Client: The site on this PadR family transcriptional regulator from Nitrospirota is mostly helix, with greasy side chains bordered by charged ones. How does a nanobody cover the grease without stranding the charges?

Target: MNRMRHGQGQCKRRLGGSLELMESCILLTLKKQPGHGYELAKSLDTYGIGKRGLGPLYTILNKMEERGLIKSQWDTNSKNGPARRIYEITEDGLAYLELLVGILQETLKTVSSVIDGFNSNGENGS

Starting nanobody: DVQLVESGGGLVQPGGSLRLSCAASGRGSSLNHVGWFRQAPGKEREFVVAIFGSDATLDAVSLEGRFTISRDNAKNTVYLQINSLRPEDTAVYYCASGLRRRGGGPRVSELYLYWGQGTLVTVSS

Consultant: At the start, binder Phe47, Phe52, Leu58 and Val108 cover the patch around target Tyr96, Leu99 and Ile103, while CDR2 hydrogen-bonds to target Arg67 and Asp92. Numbering is sequential along each chain, with no antibody scheme. All structures and binding outcomes here are computed, and none has been measured.

Client: Does P106G+Y112F make the nanobody bind better?

Consultant: Yes, predicted binding goes up, and this variant becomes the baseline. Binder Phe112 rests against target Leu99, which the tyrosine only grazed, so dropping the hydroxyl may suit that greasy spot. Binder Gly106 gives up proline's backbone hydrogen bond to target Lys109, and binder Gly103 loses its bond to target Glu98. Neither mutation is tested alone.

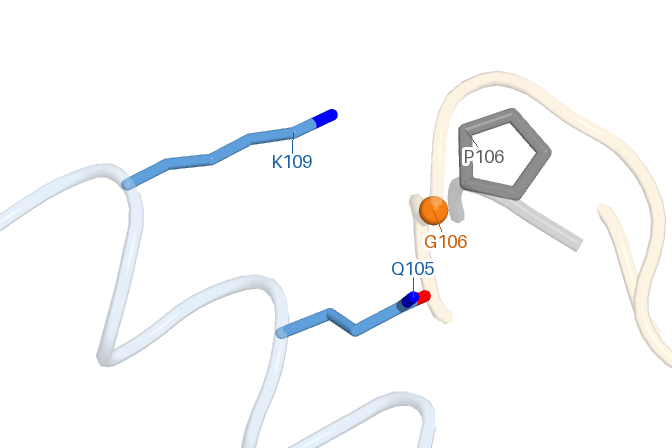
P106G beside target Gln105 and Lys109, with the old side chain gray, the new one orange and target residues blue. Each close-up shows one of several predicted models, with close polar atoms joined by dashes; some don't hold up in repeat predictions, and the text doesn't count them.

Client: Would F52I+L58F+G105N+V108R be worth keeping?

Consultant: No, predicted binding declines sharply, with no reliable pose to inspect. In the baseline, binder Phe52, Leu58 and Val108 all lie against target Leu99 and its neighbours, while Gly105 hardly reaches the target. Reshaping so much of the hydrophobic core may spoil its fit.

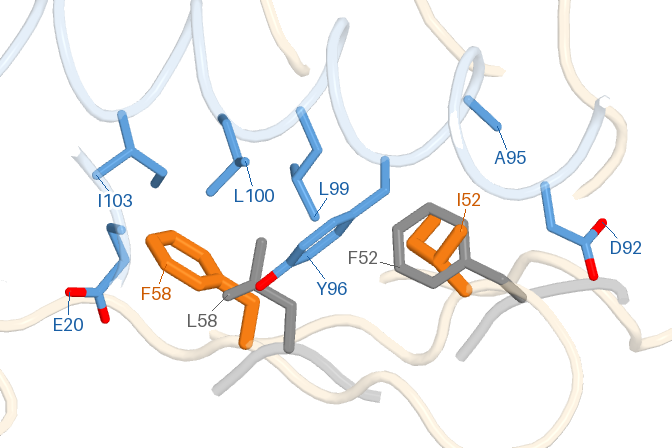
L58F and F52I with target Ala95, Tyr96, Leu99, Leu100 and Ile103.

Client: How would you classify T57W+V108R?

Consultant: Strongly affinity-reducing in the model, and the pose moves. Binder Trp57 lacks threonine's backbone hydrogen bond to target Arg67. Binder Arg108 forms a salt bridge with target Glu106, but loses valine's backbone bond to that residue and its contact with target Ile103. The new charge pair apparently cannot make up for the losses.

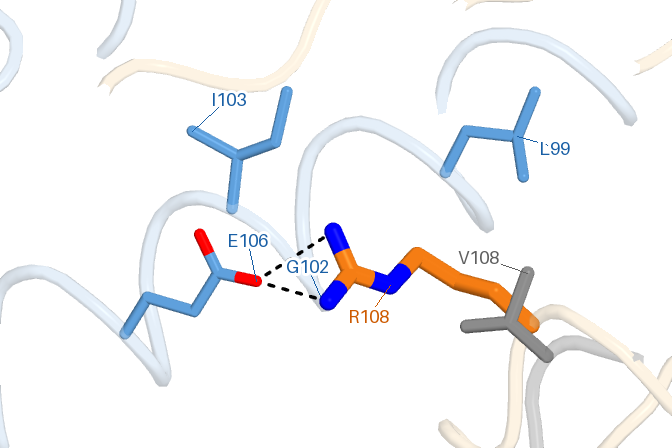
V108R near target Leu99, Gly102, Ile103 and Glu106, with the old binder laid onto the new pose.

Client: If we swap in F52I+R100H+G105Y+S109N, does the binder hold on any differently?

Consultant: Yes, its predicted hold weakens. Binder Ile52 keeps the hydrophobic contacts but no longer reaches target Asp92, and binder Gly53 and Ser54 lose backbone hydrogen bonds at target Asp92 and Arg67. The other new side chains only brush the target. The phenylalanine ring may help seat CDR2.

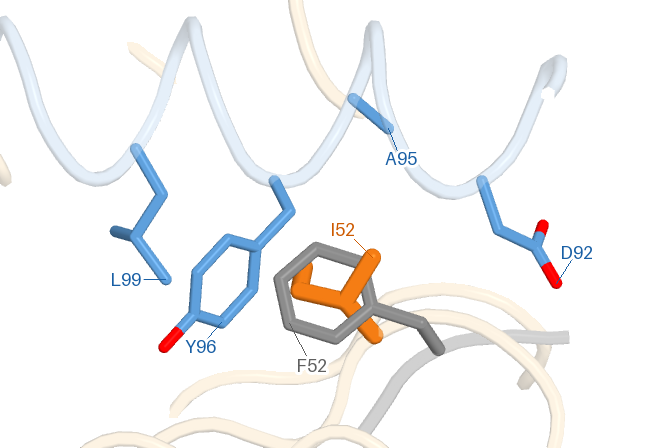
F52I with target Asp92, Ala95, Tyr96 and Leu99.

Client: Is F52Y+R101Y a gain-of-affinity variant?

Consultant: No, it greatly reduces predicted affinity. Binder Tyr101 gains contact with target Leu94, Ala95 and Glu98, where arginine made little. But the pose shifts: binder Tyr52 leaves target Asp92, Ala95 and Leu99 for Leu69, keeping Tyr96, and binder Phe47 also comes off target Leu99. The added hydroxyl at 52 may fit poorly in the core.

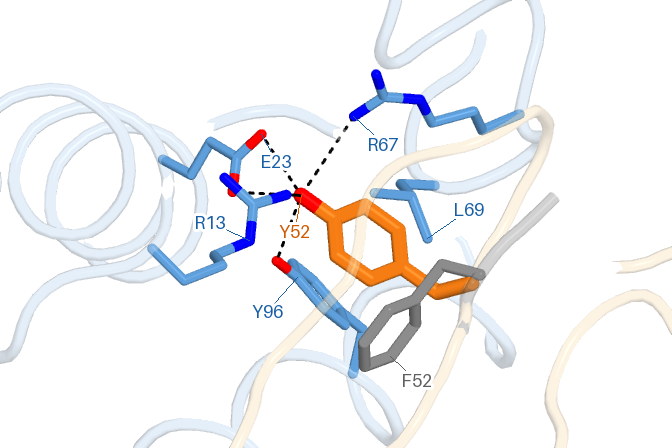
F52Y near target Arg67, Leu69 and Tyr96, with the old binder laid onto the new pose.

Client: Does A56G+V108I improve binding?

Consultant: No, it is predicted to bind far worse, and its placement is too uncertain to read. Binder Ala56 normally touches target Arg67 and Leu69, and Val108 sits over target Gly102 and Ile103. Glycine could loosen CDR2, or isoleucine could crowd the helix.

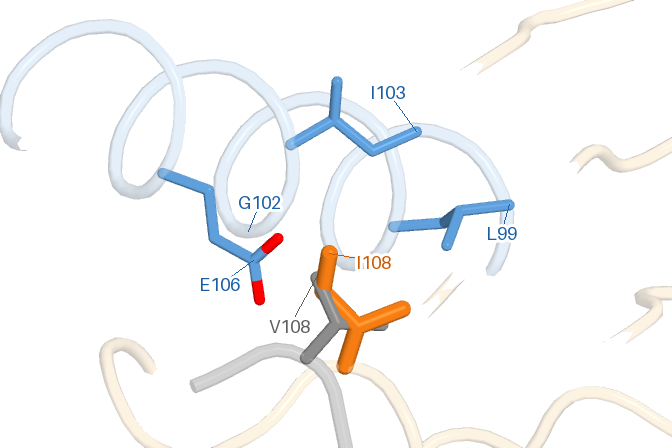
V108I with target Leu99, Gly102, Ile103 and Glu106.

Client: If we adopted N32R+G105I, would it earn its place?

Consultant: Yes, predicted binding improves, and both mutations join the baseline. Binder Arg32 forms a salt bridge with target Asp92, where asparagine had no lasting contact, though binder Gly53 loses its bond there. Binder Ile105 has no steady partner, but nearby Arg101 and Gly103 now engage target Glu98. Charge pairing is a plausible cause, as is a firmer CDR3.

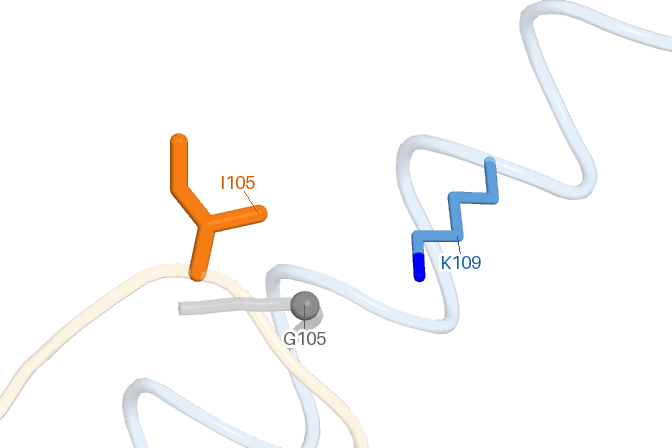
G105I near target Lys109.

Client: Is G98Y+V108P enhancing, reducing or neutral?

Consultant: Neutral by prediction, so the baseline stands. Binder Tyr98 reaches target Ala95 and hydrogen-bonds to target Glu98, where glycine did neither. Binder Pro108 keeps valine's packing but, lacking an amide hydrogen, drops the backbone bond to target Glu106. Binder Leu99 and Gly103 also lose contacts, so gains and losses may cancel.

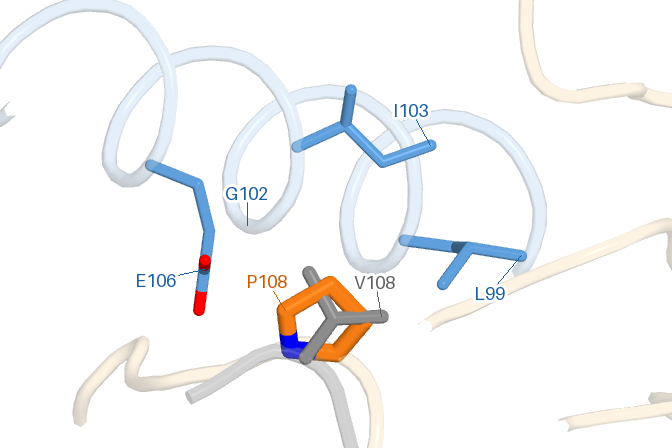
V108P with target Leu99, Gly102, Ile103 and Glu106.

Client: Does swapping in S54K+L111R change the grip?

Consultant: Not really; the predicted grip is about as before, and neither mutation is kept. Binder Lys54 abandons serine's hydrogen bonds to target Arg67 and Asp92. Binder Arg111 trades leucine's contact with target Leu99 for a salt bridge to target Glu98 and a hydrogen bond to Gln105. One polar anchor may be replacing another.

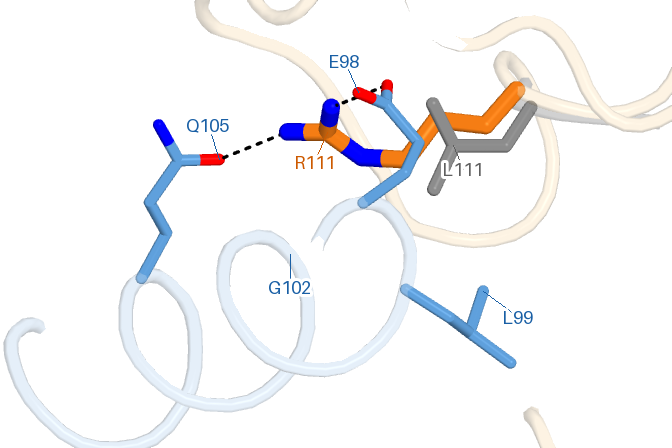
L111R with target Glu98, Leu99, Gly102 and Gln105.

Client: Does L99S+V108P gain affinity?

Consultant: No, predicted affinity is essentially unchanged, and the baseline stays. Binder Ser99 loses leucine's contact with target Ala95, while binder Pro108 again covers valine's patch. Binder Phe112 lifts off target Leu99, and binder His33 now hydrogen-bonds to target Asp92. The binder's own Leu99 seems dispensable here.

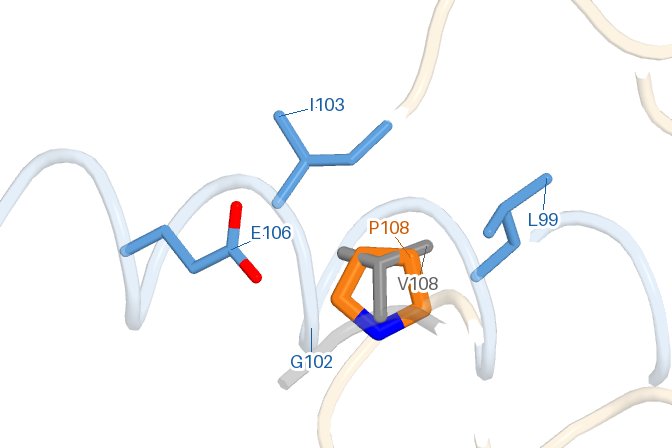
V108P against target Leu99, Gly102, Ile103 and Glu106.

Client: Is binding any better with S54N+T57G+L58A+F112Y?

Consultant: No, it is predicted to be much worse, in a displaced pose. Binder Ala58 is too short to replace leucine against target Tyr96, Leu99, Leu100 and Ile103. Binder Asn54 and Gly57 lose their predecessors' hydrogen bonds, and Tyr112 only skims target Leu99. A new salt bridge from binder Asp59 to target Arg67 does not rescue it, probably because core packing and loop anchoring go together.

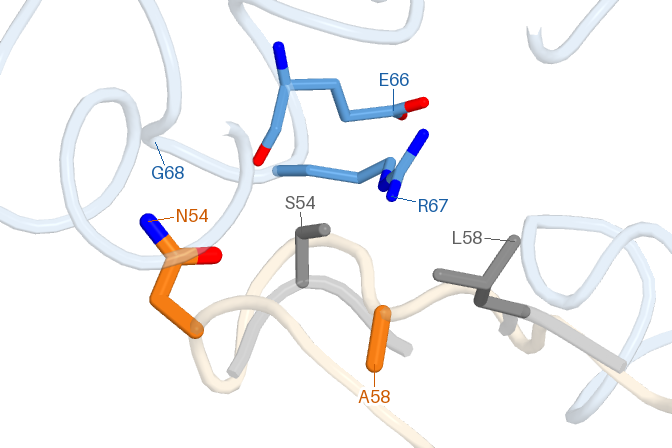
S54N and L58A near target Glu66, Arg67 and Gly68, with the old binder laid onto the new pose.

Client: Would H33T+G98Y+V108P+E110D be worth adopting?

Consultant: Yes, predicted binding improves, making this the new baseline. Binder Tyr98 and Pro108 repeat their earlier contacts. That pair was neutral on its own, so H33T, E110D or both make the difference, perhaps in concert with it. Binder Thr33 withdraws from target Asp92 and Ala95, and binder Phe52 and Gly53 regain target Asp92, suggesting that the smaller residue makes room. Binder Arg100 gains target Leu94, while Arg101 loses its salt bridge to target Glu91. Binder position 110 has no steady contact either way.

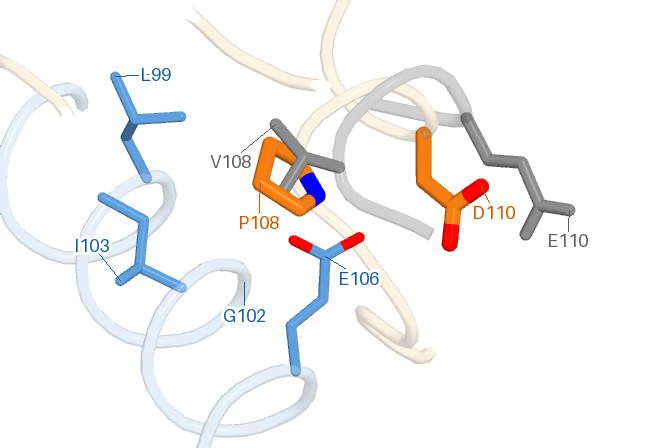
V108P and E110D, with target Leu99, Gly102, Ile103 and Glu106.

Client: Which class does G53R+I105L fall into?

Consultant: Affinity-reducing, as modelled. Binder Arg53 keeps glycine's backbone bond to target Asp92, but binder Arg32 loses its salt bridge there, perhaps because the arginines repel each other. Binder Ile105, which in this baseline rests on target Glu98 and Val101, gives way to a leucine that touches target Gln105 instead. Either change could be responsible.

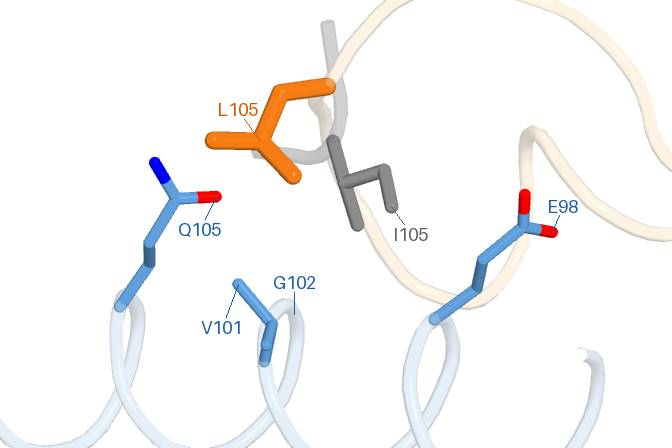
I105L with target Glu98, Val101, Gly102 and Gln105.

Client: With R32N+Y98H+R107L+P108D swapped in, is the hold any different?

Consultant: Yes, the predicted hold is far weaker, and the pose shifts. None of the new residues keeps a steady contact. Gone are binder Arg32's salt bridge, Tyr98's hydrogen bond, Arg107's contact with target Glu106 and Pro108's packing. Aspartate at 108 looks ill suited to a greasy patch beside a glutamate, though the blame cannot be divided.

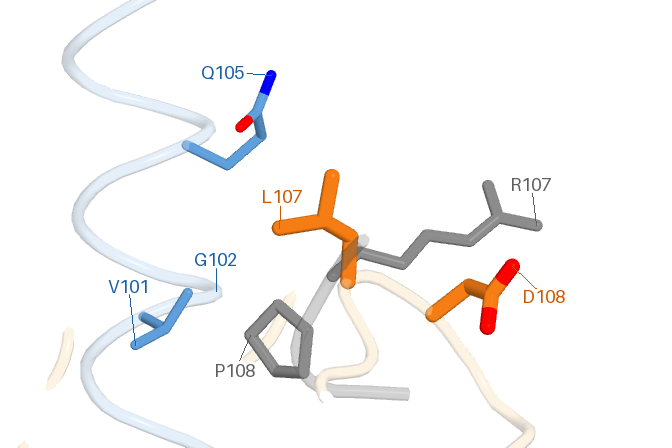
P108D and R107L near target Val101, Gly102 and Gln105, with the old binder laid onto the new pose.

Client: Does Y98F+G106Y bring a gain in affinity?

Consultant: No, predicted affinity stays about level, and the baseline is retained. Binder Phe98 still touches target Ala95 but has no hydroxyl for target Glu98. Binder Tyr106, unlike glycine, settles on target Val101 and Gly102 and hydrogen-bonds to Glu98 and Gln105. Binder Ile105 and Arg107 lose their contacts, so the ring may simply displace its neighbours.

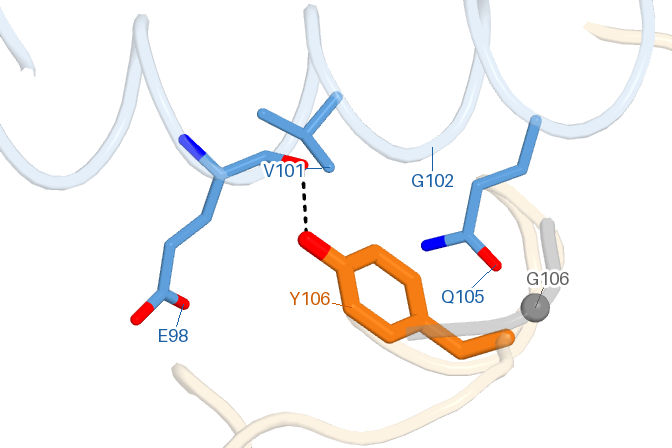
G106Y with target Glu98, Val101, Gly102 and Gln105.

Client: Which design comes out best overall?

Consultant: The one carrying N32R+H33T+G98Y+G105I+P106G+V108P+E110D+Y112F. It is predicted to bind far better than the start, with a confidently modelled interface.

Its sequence: DVQLVESGGGLVQPGGSLRLSCAASGRGSSLRTVGWFRQAPGKEREFVVAIFGSDATLDAVSLEGRFTISRDNAKNTVYLQINSLRPEDTAVYYCASYLRRRGGIGRPSDLFLYWGQGTLVTVSS

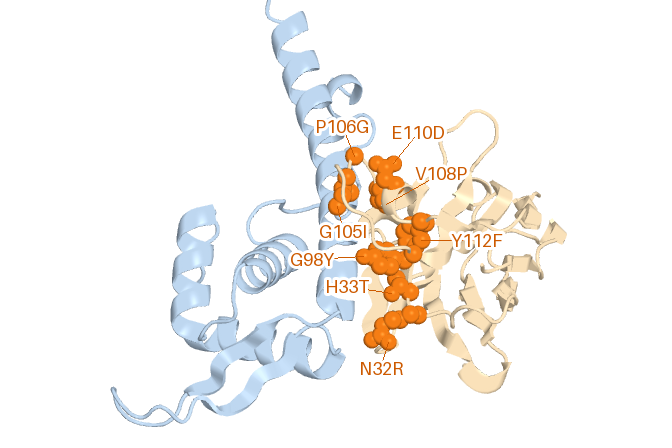
The whole final complex, with the target pale blue, the binder pale orange and side chains that differ from the start as orange spheres.

Client: So what does this target want from a binder?

Consultant: The predictions favor a close hydrophobic fit over target Ala95, Tyr96, Leu99, Leu100 and Ile103, supplied by binder Phe47, Phe52, Leu58 and a compact valine or proline at 108. Around it, they favor binder Arg32 paired with target Asp92, small CDR2 residues bonding to target Arg67 and Asp92, and a polar partner for target Glu98, such as binder Tyr98. Binder Thr33 and Ile105 accompany improvements, while binder positions 54, 99, 106 and 111 appear more forgiving.

Since the mutations come in groups, the cautions are inferences. The predictions argue against charge or extra bulk at binder 108, replacing Phe52 or Leu58, and a second arginine at 53. They also disfavor new salt bridges bought at the cost of core packing.